Nanobody substitutions against bacterial ParM

The binder covers a patch of the bacterial chromosome segregation protein ParM made of helical surface, a little strand and an adjoining loop, where charged and hydrophobic side chains lie close together. Every structure and every effect on binding here is a prediction model's presumably reasonable guess, and nothing has been measured.

Target sequence: MRLSGVQKDVLFVLYGLAERQLAGPFPAMQLFSILNKGRLQPVADTNFRRSCHTLNRHGLLSKYRDNQSLMLAFGLTEAGLEIAREVYHKRLTEME

Starting nanobody (VHH): QVQLVESGGGLVQAGGSLRLSCAASGSNLRILVMGWYRQAPGKQRDFLAVIEDLLFTDYADSVKGRFTISRDNAKNTAYLQMNSLKVEDTAVYYCAALSGDDDEEPYWGQGTQVTVSS

Residues are numbered sequentially along each chain, not by an antibody scheme. ParM residues are marked "target"; all others belong to the binder, whose variable loops are CDR1, CDR2 and CDR3. Each trial is built on and compared with the baseline, the best design so far.

Trial 1. Q: What happens with G35H in CDR1, E52N and D53Y in CDR2, and L98I in CDR3? A: The variant ranks far worse. In the baseline, E52 forms salt bridges with target R49 and R65 and a hydrogen bond with target H53, D53 pairs with target R50, and L98 and, faintly, G35 touch target L70. The model cannot place the variant reliably. Removing acids from a basic surface is a plausible cause, though no substitution is isolated.

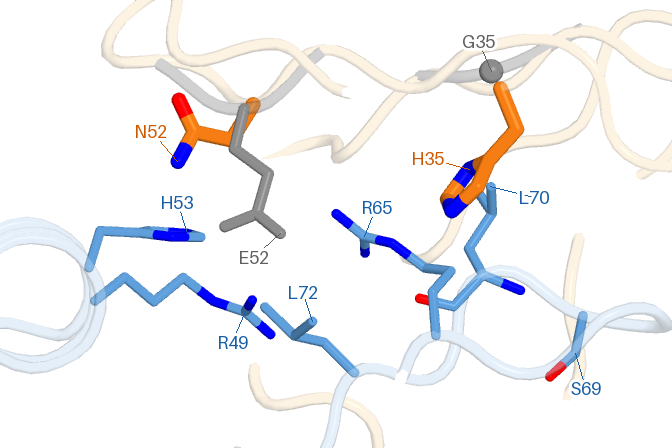
E52N and G35H, laid onto the earlier pose near target R49, H53, R65 and L70, with old side chains gray, new ones orange and target residues blue. Here and below, any dashes link polar atoms that lie close in one sampled model; the description keeps to bonds found in a majority of the models.

Trial 2. Q: How do R30N in CDR1 and V50E, D53Q and D58E in CDR2 fare? A: This design is less likely to bind, by the model. R30 and D53 give up the charges that pair with target D45 and R50. V50, resting against target R65, becomes an acid, and the acid facing target K63 lengthens. The resulting pose is too uncertain to assign blame.

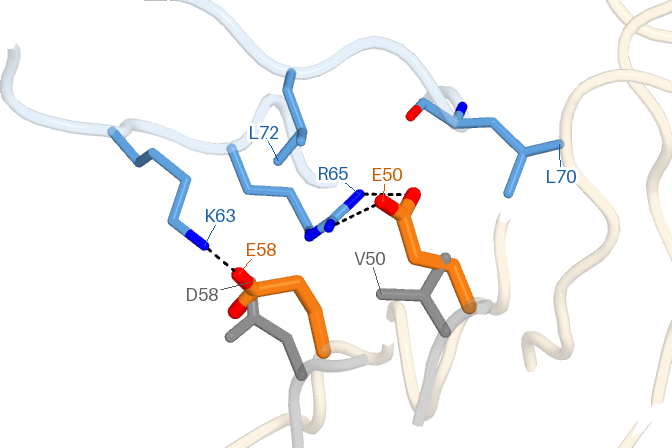
V50E and D58E near target K63, R65, L70 and L72.

Trial 3. Q: What about E52V in CDR2 with A97P, L98K and E104S in CDR3? A: A weaker binder is expected. Valine cannot reproduce the salt bridges of E52, and lysine brings a charge to where L98 meets the hydrophobic target L70. Either could matter, as A97 and E104 only graze the target, but no dependable pose emerges.

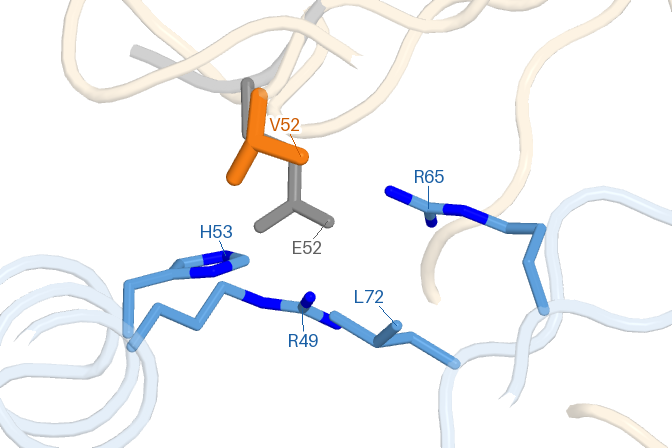
E52V, laid onto the earlier pose, with target R49, H53 and R65.

Trial 4. Q: What does L32I do in CDR1? A: It ranks better and becomes the baseline. Leucine brushes target D45 and R49, and isoleucine brushes only R49, so its own contacts explain little. Elsewhere, framework F47 meets target N67, V50 meets target L70, and D53 gains a salt bridge with target R49. Branching nearer the backbone may subtly reseat the binder.

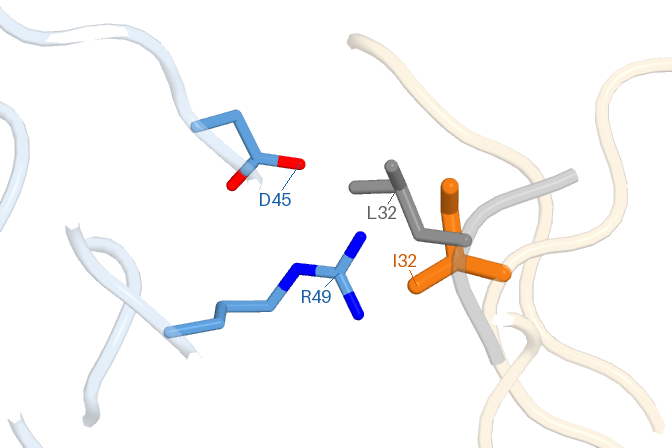
L32I beside target D45 and R49.

Trial 5. Q: How does D58W in CDR2 combine with L98V in CDR3? A: The pair is expected to be a much weaker binder. D58 now bridges to target K63 and R65, which a bulky, neutral tryptophan cannot do, and valine has less reach than leucine toward target L70. Both are plausible costs, though the variant's placement is uncertain.

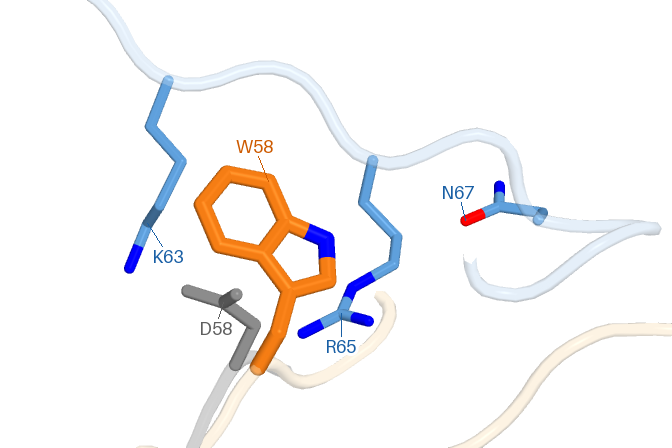
D58W near target K63, R65 and N67.

Trial 6. Q: What follows from G35L, D58Y, D103E and P106D, spread over all three CDRs? A: The design ranks far worse. Again an aromatic ring replaces the acid facing target K63 and R65. Leucine adds bulk near target L70, and the residues lying against target M29 and S69, D103 and P106, also change. Without a trustworthy pose, these effects cannot be separated.

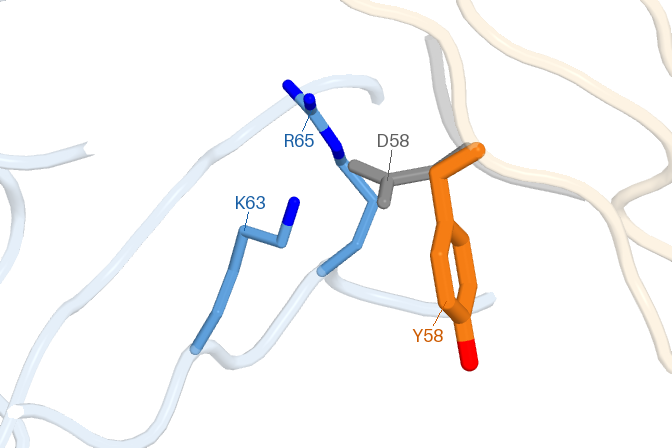
D58Y, laid onto the earlier pose, with target K63 and R65.

Trial 7. Q: What is the effect of D58E alone? A: It ranks worse. Glutamate keeps the salt bridges with target K63 and R65, and I32 moves against target R49. However, D53 loses its bridge to that arginine, and L54 leaves target T46 and R49. The longer acid may shift CDR2 in this baseline.

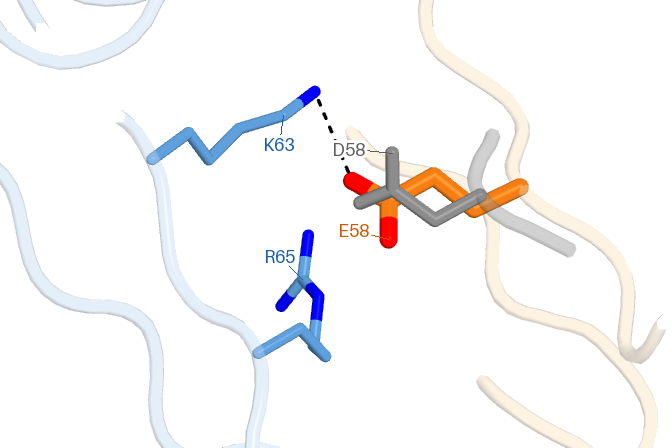
D58E with target K63 and R65.

Trial 8. Q: How does L54P fare in CDR2? A: The model finds it less likely to bind. Leucine lies across target T46, R49 and R50 on a helix, whereas the compact proline reaches only R50. D53 also loses its bridge to target R49. Reduced coverage of the helix may be the cost here.

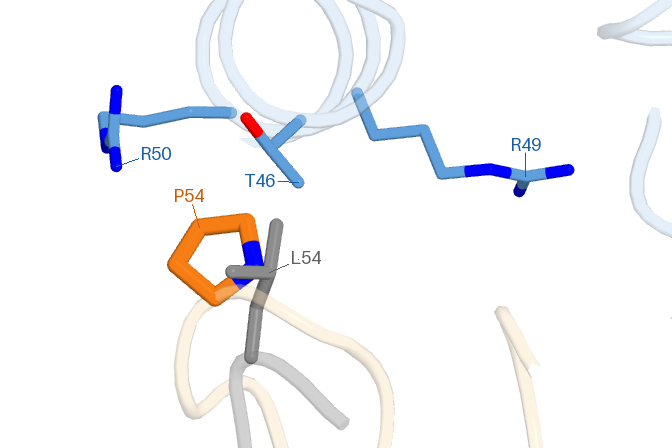
L54P by target T46, R49 and R50.

Trial 9. Q: What comes of F56Y, which adds a hydroxyl in CDR2? A: A weaker binder is predicted. Tyrosine keeps the ring's contacts with target R50 and H53 and adds target R49, but forms no hydrogen bond to the target. F47, V50 and L54 lose touch with target N67, L70 and T46 respectively, which may outweigh that addition.

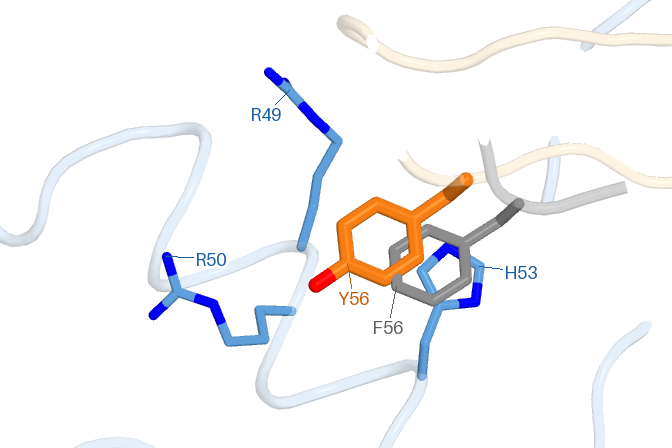
F56Y with target R49, R50 and H53.

Trial 10. Q: And V50I with F56I, both in CDR2? A: The pair ranks about the same and is not kept. I50 retains target R65 but loses target L70, while I56 retains target H53 but loses target R50. Framework Y37 moves its hydrogen bond from the backbone of target S69 to that of N67. In this pairing, a ring at 56 appears dispensable.

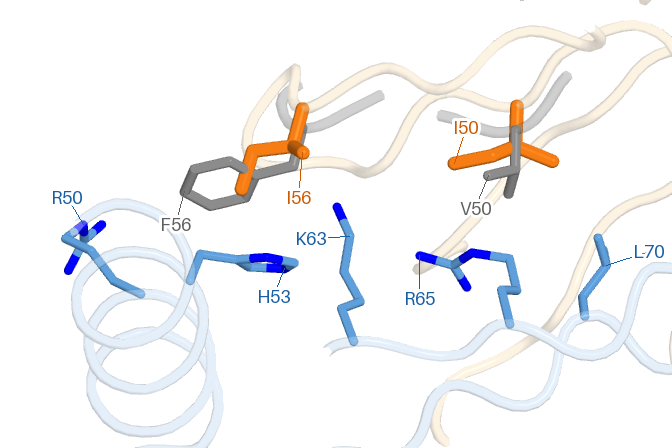
V50I and F56I among target R50, H53, R65 and L70.

Trial 11. Q: What does F56H bring? A: It ranks worse. Histidine stays against target H53 but loses target R50, and L54 slips off target T46 and R50. Since isoleucine also lacks the R50 contact, histidine's greater polarity and the loosening of its neighbor may be the better explanation.

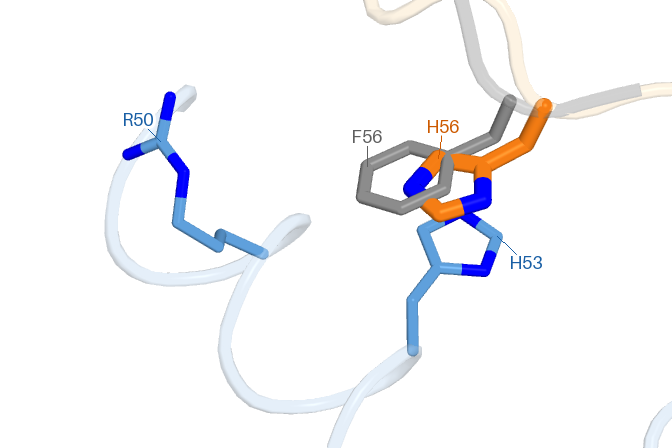
F56H with target R50 and H53.

Trial 12. Q: What happens with V33A in CDR1? A: It is about as likely to bind, by the model, and the baseline stays. Valine nestles against target L70, while alanine only skims it. That contact seems to contribute little, perhaps because Y37, A96 and L98 also line the leucine.

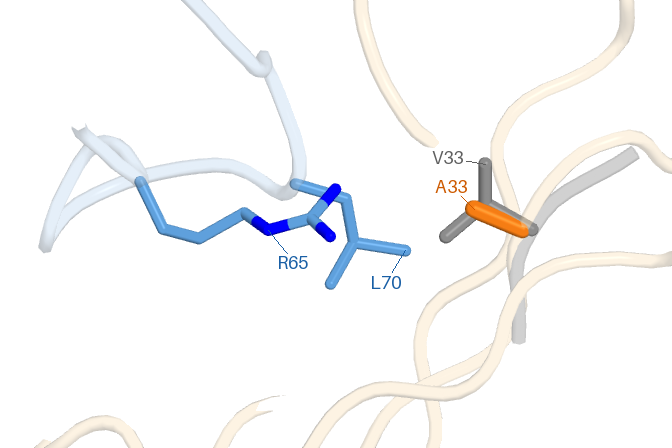
V33A near target R65 and L70.

Trial 13. Q: How does R30Y fare in CDR1? A: It is expected to be a weaker binder. Arginine's salt bridge with target D45 gives way to glancing contact with target D45 and T46, and F47, V50 and L54 lose contacts too. The charge pair probably helps steady this pose.

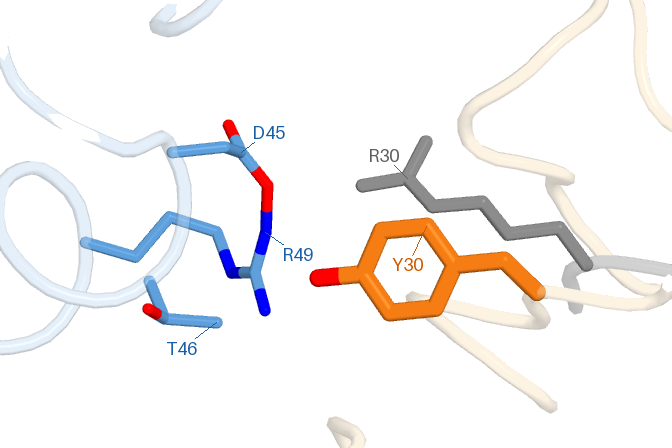
R30Y near target D45, T46 and R49.

Trial 14. Q: What if V33A, F56Y and D58E come together with P106Q in CDR3? A: The combination ranks better, and all four are carried forward. Where proline simply rests on target S69, Q106 also touches target L70 and hydrogen-bonds to the backbone of target Q68 and L70. Y56 trades target R50 for L72 and hydrogen-bonds to target K63, while E58 bridges only to target R65, which E52 releases. A33 touches target L70, and framework R45 gains a hydrogen bond with target Q68. None of the first three helps alone, so P106Q is a tempting explanation, but the substitutions may depend on one another.

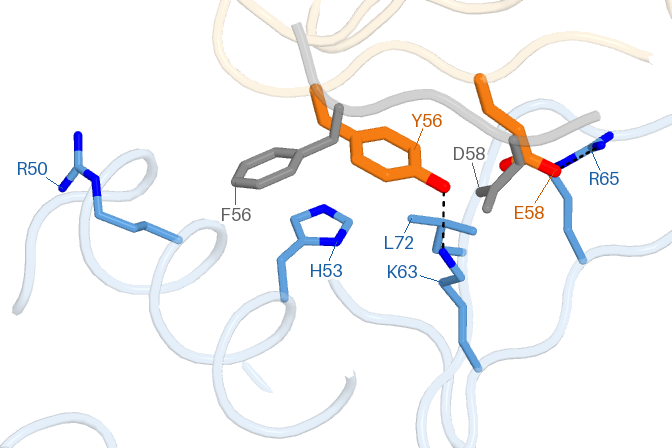
F56Y and D58E with target H53, K63, R65 and L72.

Trial 15. Q: What results from G35Y in CDR1, L55Y in CDR2, and A97K and G100Y in CDR3? A: The design is less likely to bind, by the model. All four positions start with only faint contacts. Y35 now presses on target L70, Y55 hydrogen-bonds to target R50 and Y100 reaches target D45, while K97 stays marginal. But A33 loses target L70, and Y37 and R45 lose interactions with target Q68. The added bulk may disturb the hold on the target loop.

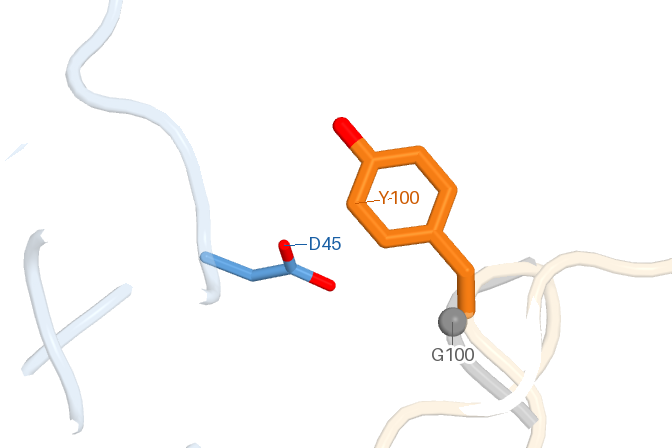
G100Y beside target D45, with the old binder laid onto the new pose.

Trial 16. Q: What about G35A in CDR1 with L98Y, S99N and E104A in CDR3? A: It ranks far worse. L98 sits against target M29, L70 and M71; tyrosine keeps M29 but turns toward target R49 and D45, hydrogen-bonding to the latter. A104 meets target M29 in place of M71, and N99 has no lasting contact. Although A35 touches target L70, the side chains of A33 and Y37 leave it. Disrupting this hydrophobic cluster is a plausible cause.

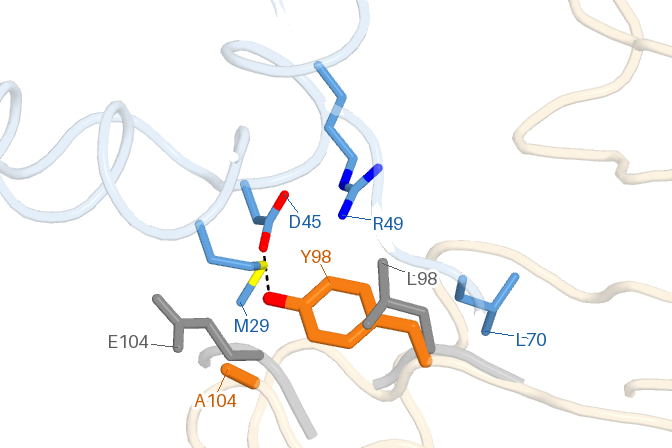
L98Y and E104A near target M29, D45, R49 and L70, with the old binder laid onto the new pose.

Trial 17. Q: How does L54P in CDR2 fare alongside D103P in CDR3? A: The pair is expected to be a stronger binder and becomes the baseline. By now, neither L54 nor D103 holds a lasting contact. P54 settles against target T46, R49 and R50, P103 and I32 meet target M29, and the backbone of D53 hydrogen-bonds to target R49. Unlike in trial 8, proline has no leucine contacts to forfeit. The prolines may also stiffen their loops, but neither can be credited alone.

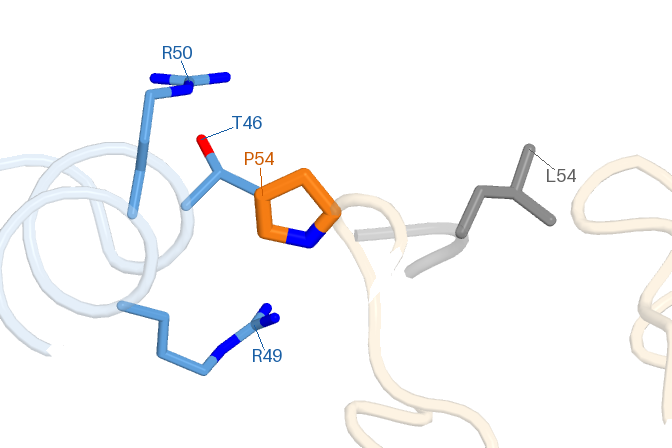
L54P with target T46, R49 and R50, with the old binder laid onto the new pose.

Trial 18. Q: What does G100L do in CDR3? A: It is more likely to bind, by the model, and is kept. Glycine only brushes target M29, whereas leucine lies against target D45, although P54 loses target R50. Leucine cannot pair with an acid's charge, so the gain probably comes from covering more surface.

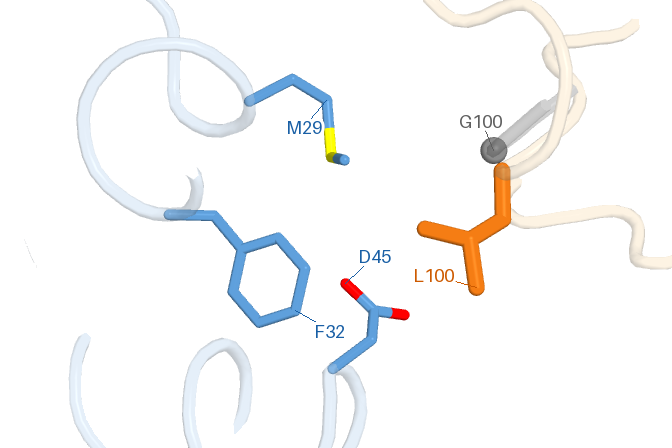
G100L near target M29, F32 and D45.

Trial 19. Q: What follows from L98R and L100V in CDR3? A: The variant ranks worse. Arginine keeps target M71 and hydrogen-bonds to target S69, but abandons target L70. Valine still touches target D45, and P54 regains target R50. Losing hydrophobic contact with L70 may be the main cost, though the shorter valine could contribute.

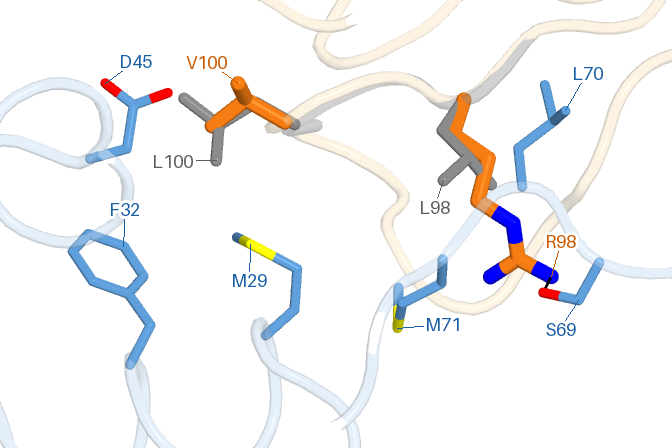
L98R and L100V among target D45, S69, L70 and M71.

The best design overall is that of trial 18, carrying L32I, V33A, L54P, F56Y, D58E, G100L, D103P and P106Q. It ranks far better than the start, and the model is confident of its interface.

Final nanobody: QVQLVESGGGLVQAGGSLRLSCAASGSNLRIIAMGWYRQAPGKQRDFLAVIEDPLYTEYADSVKGRFTISRDNAKNTAYLQMNSLKVEDTAVYYCAALSLDDPEEQYWGQGTQVTVSS

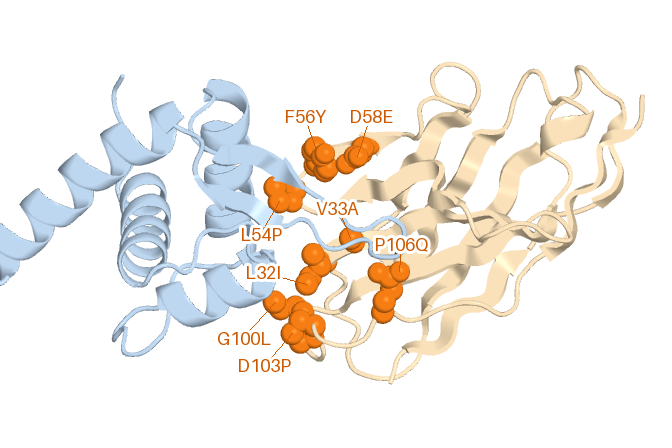
The whole final complex, with the target pale blue, the binder pale orange and side chains that differ from the start as orange spheres.

The predictions favor a binder that surrounds target L70 with nonpolar surface, supplied by A33, Y37, V50, A96 and L98, the last also covering target M71. They favor hydrogen bonds to the backbone of that target loop, from Y37, R45 and Q106. The basic part of the site suits acids, with E52 facing target R49 and H53 and E58 facing target R65, while Y56 lies against target H53 and L72 and hydrogen-bonds to target K63. Nonpolar side chains complete the interface: I32 and P103 at target M29, P54 at target T46, and L100 at target D45.

The predictions discourage removing the acids at 52 and 58, replacing L98 or enlarging G35, though those changes appear only in combinations. Histidine at 56 and tyrosine at 30 each rank worse alone. Context matters too: F56Y, D58E and L54P each rank worse singly, yet all belong to the design the model favors most.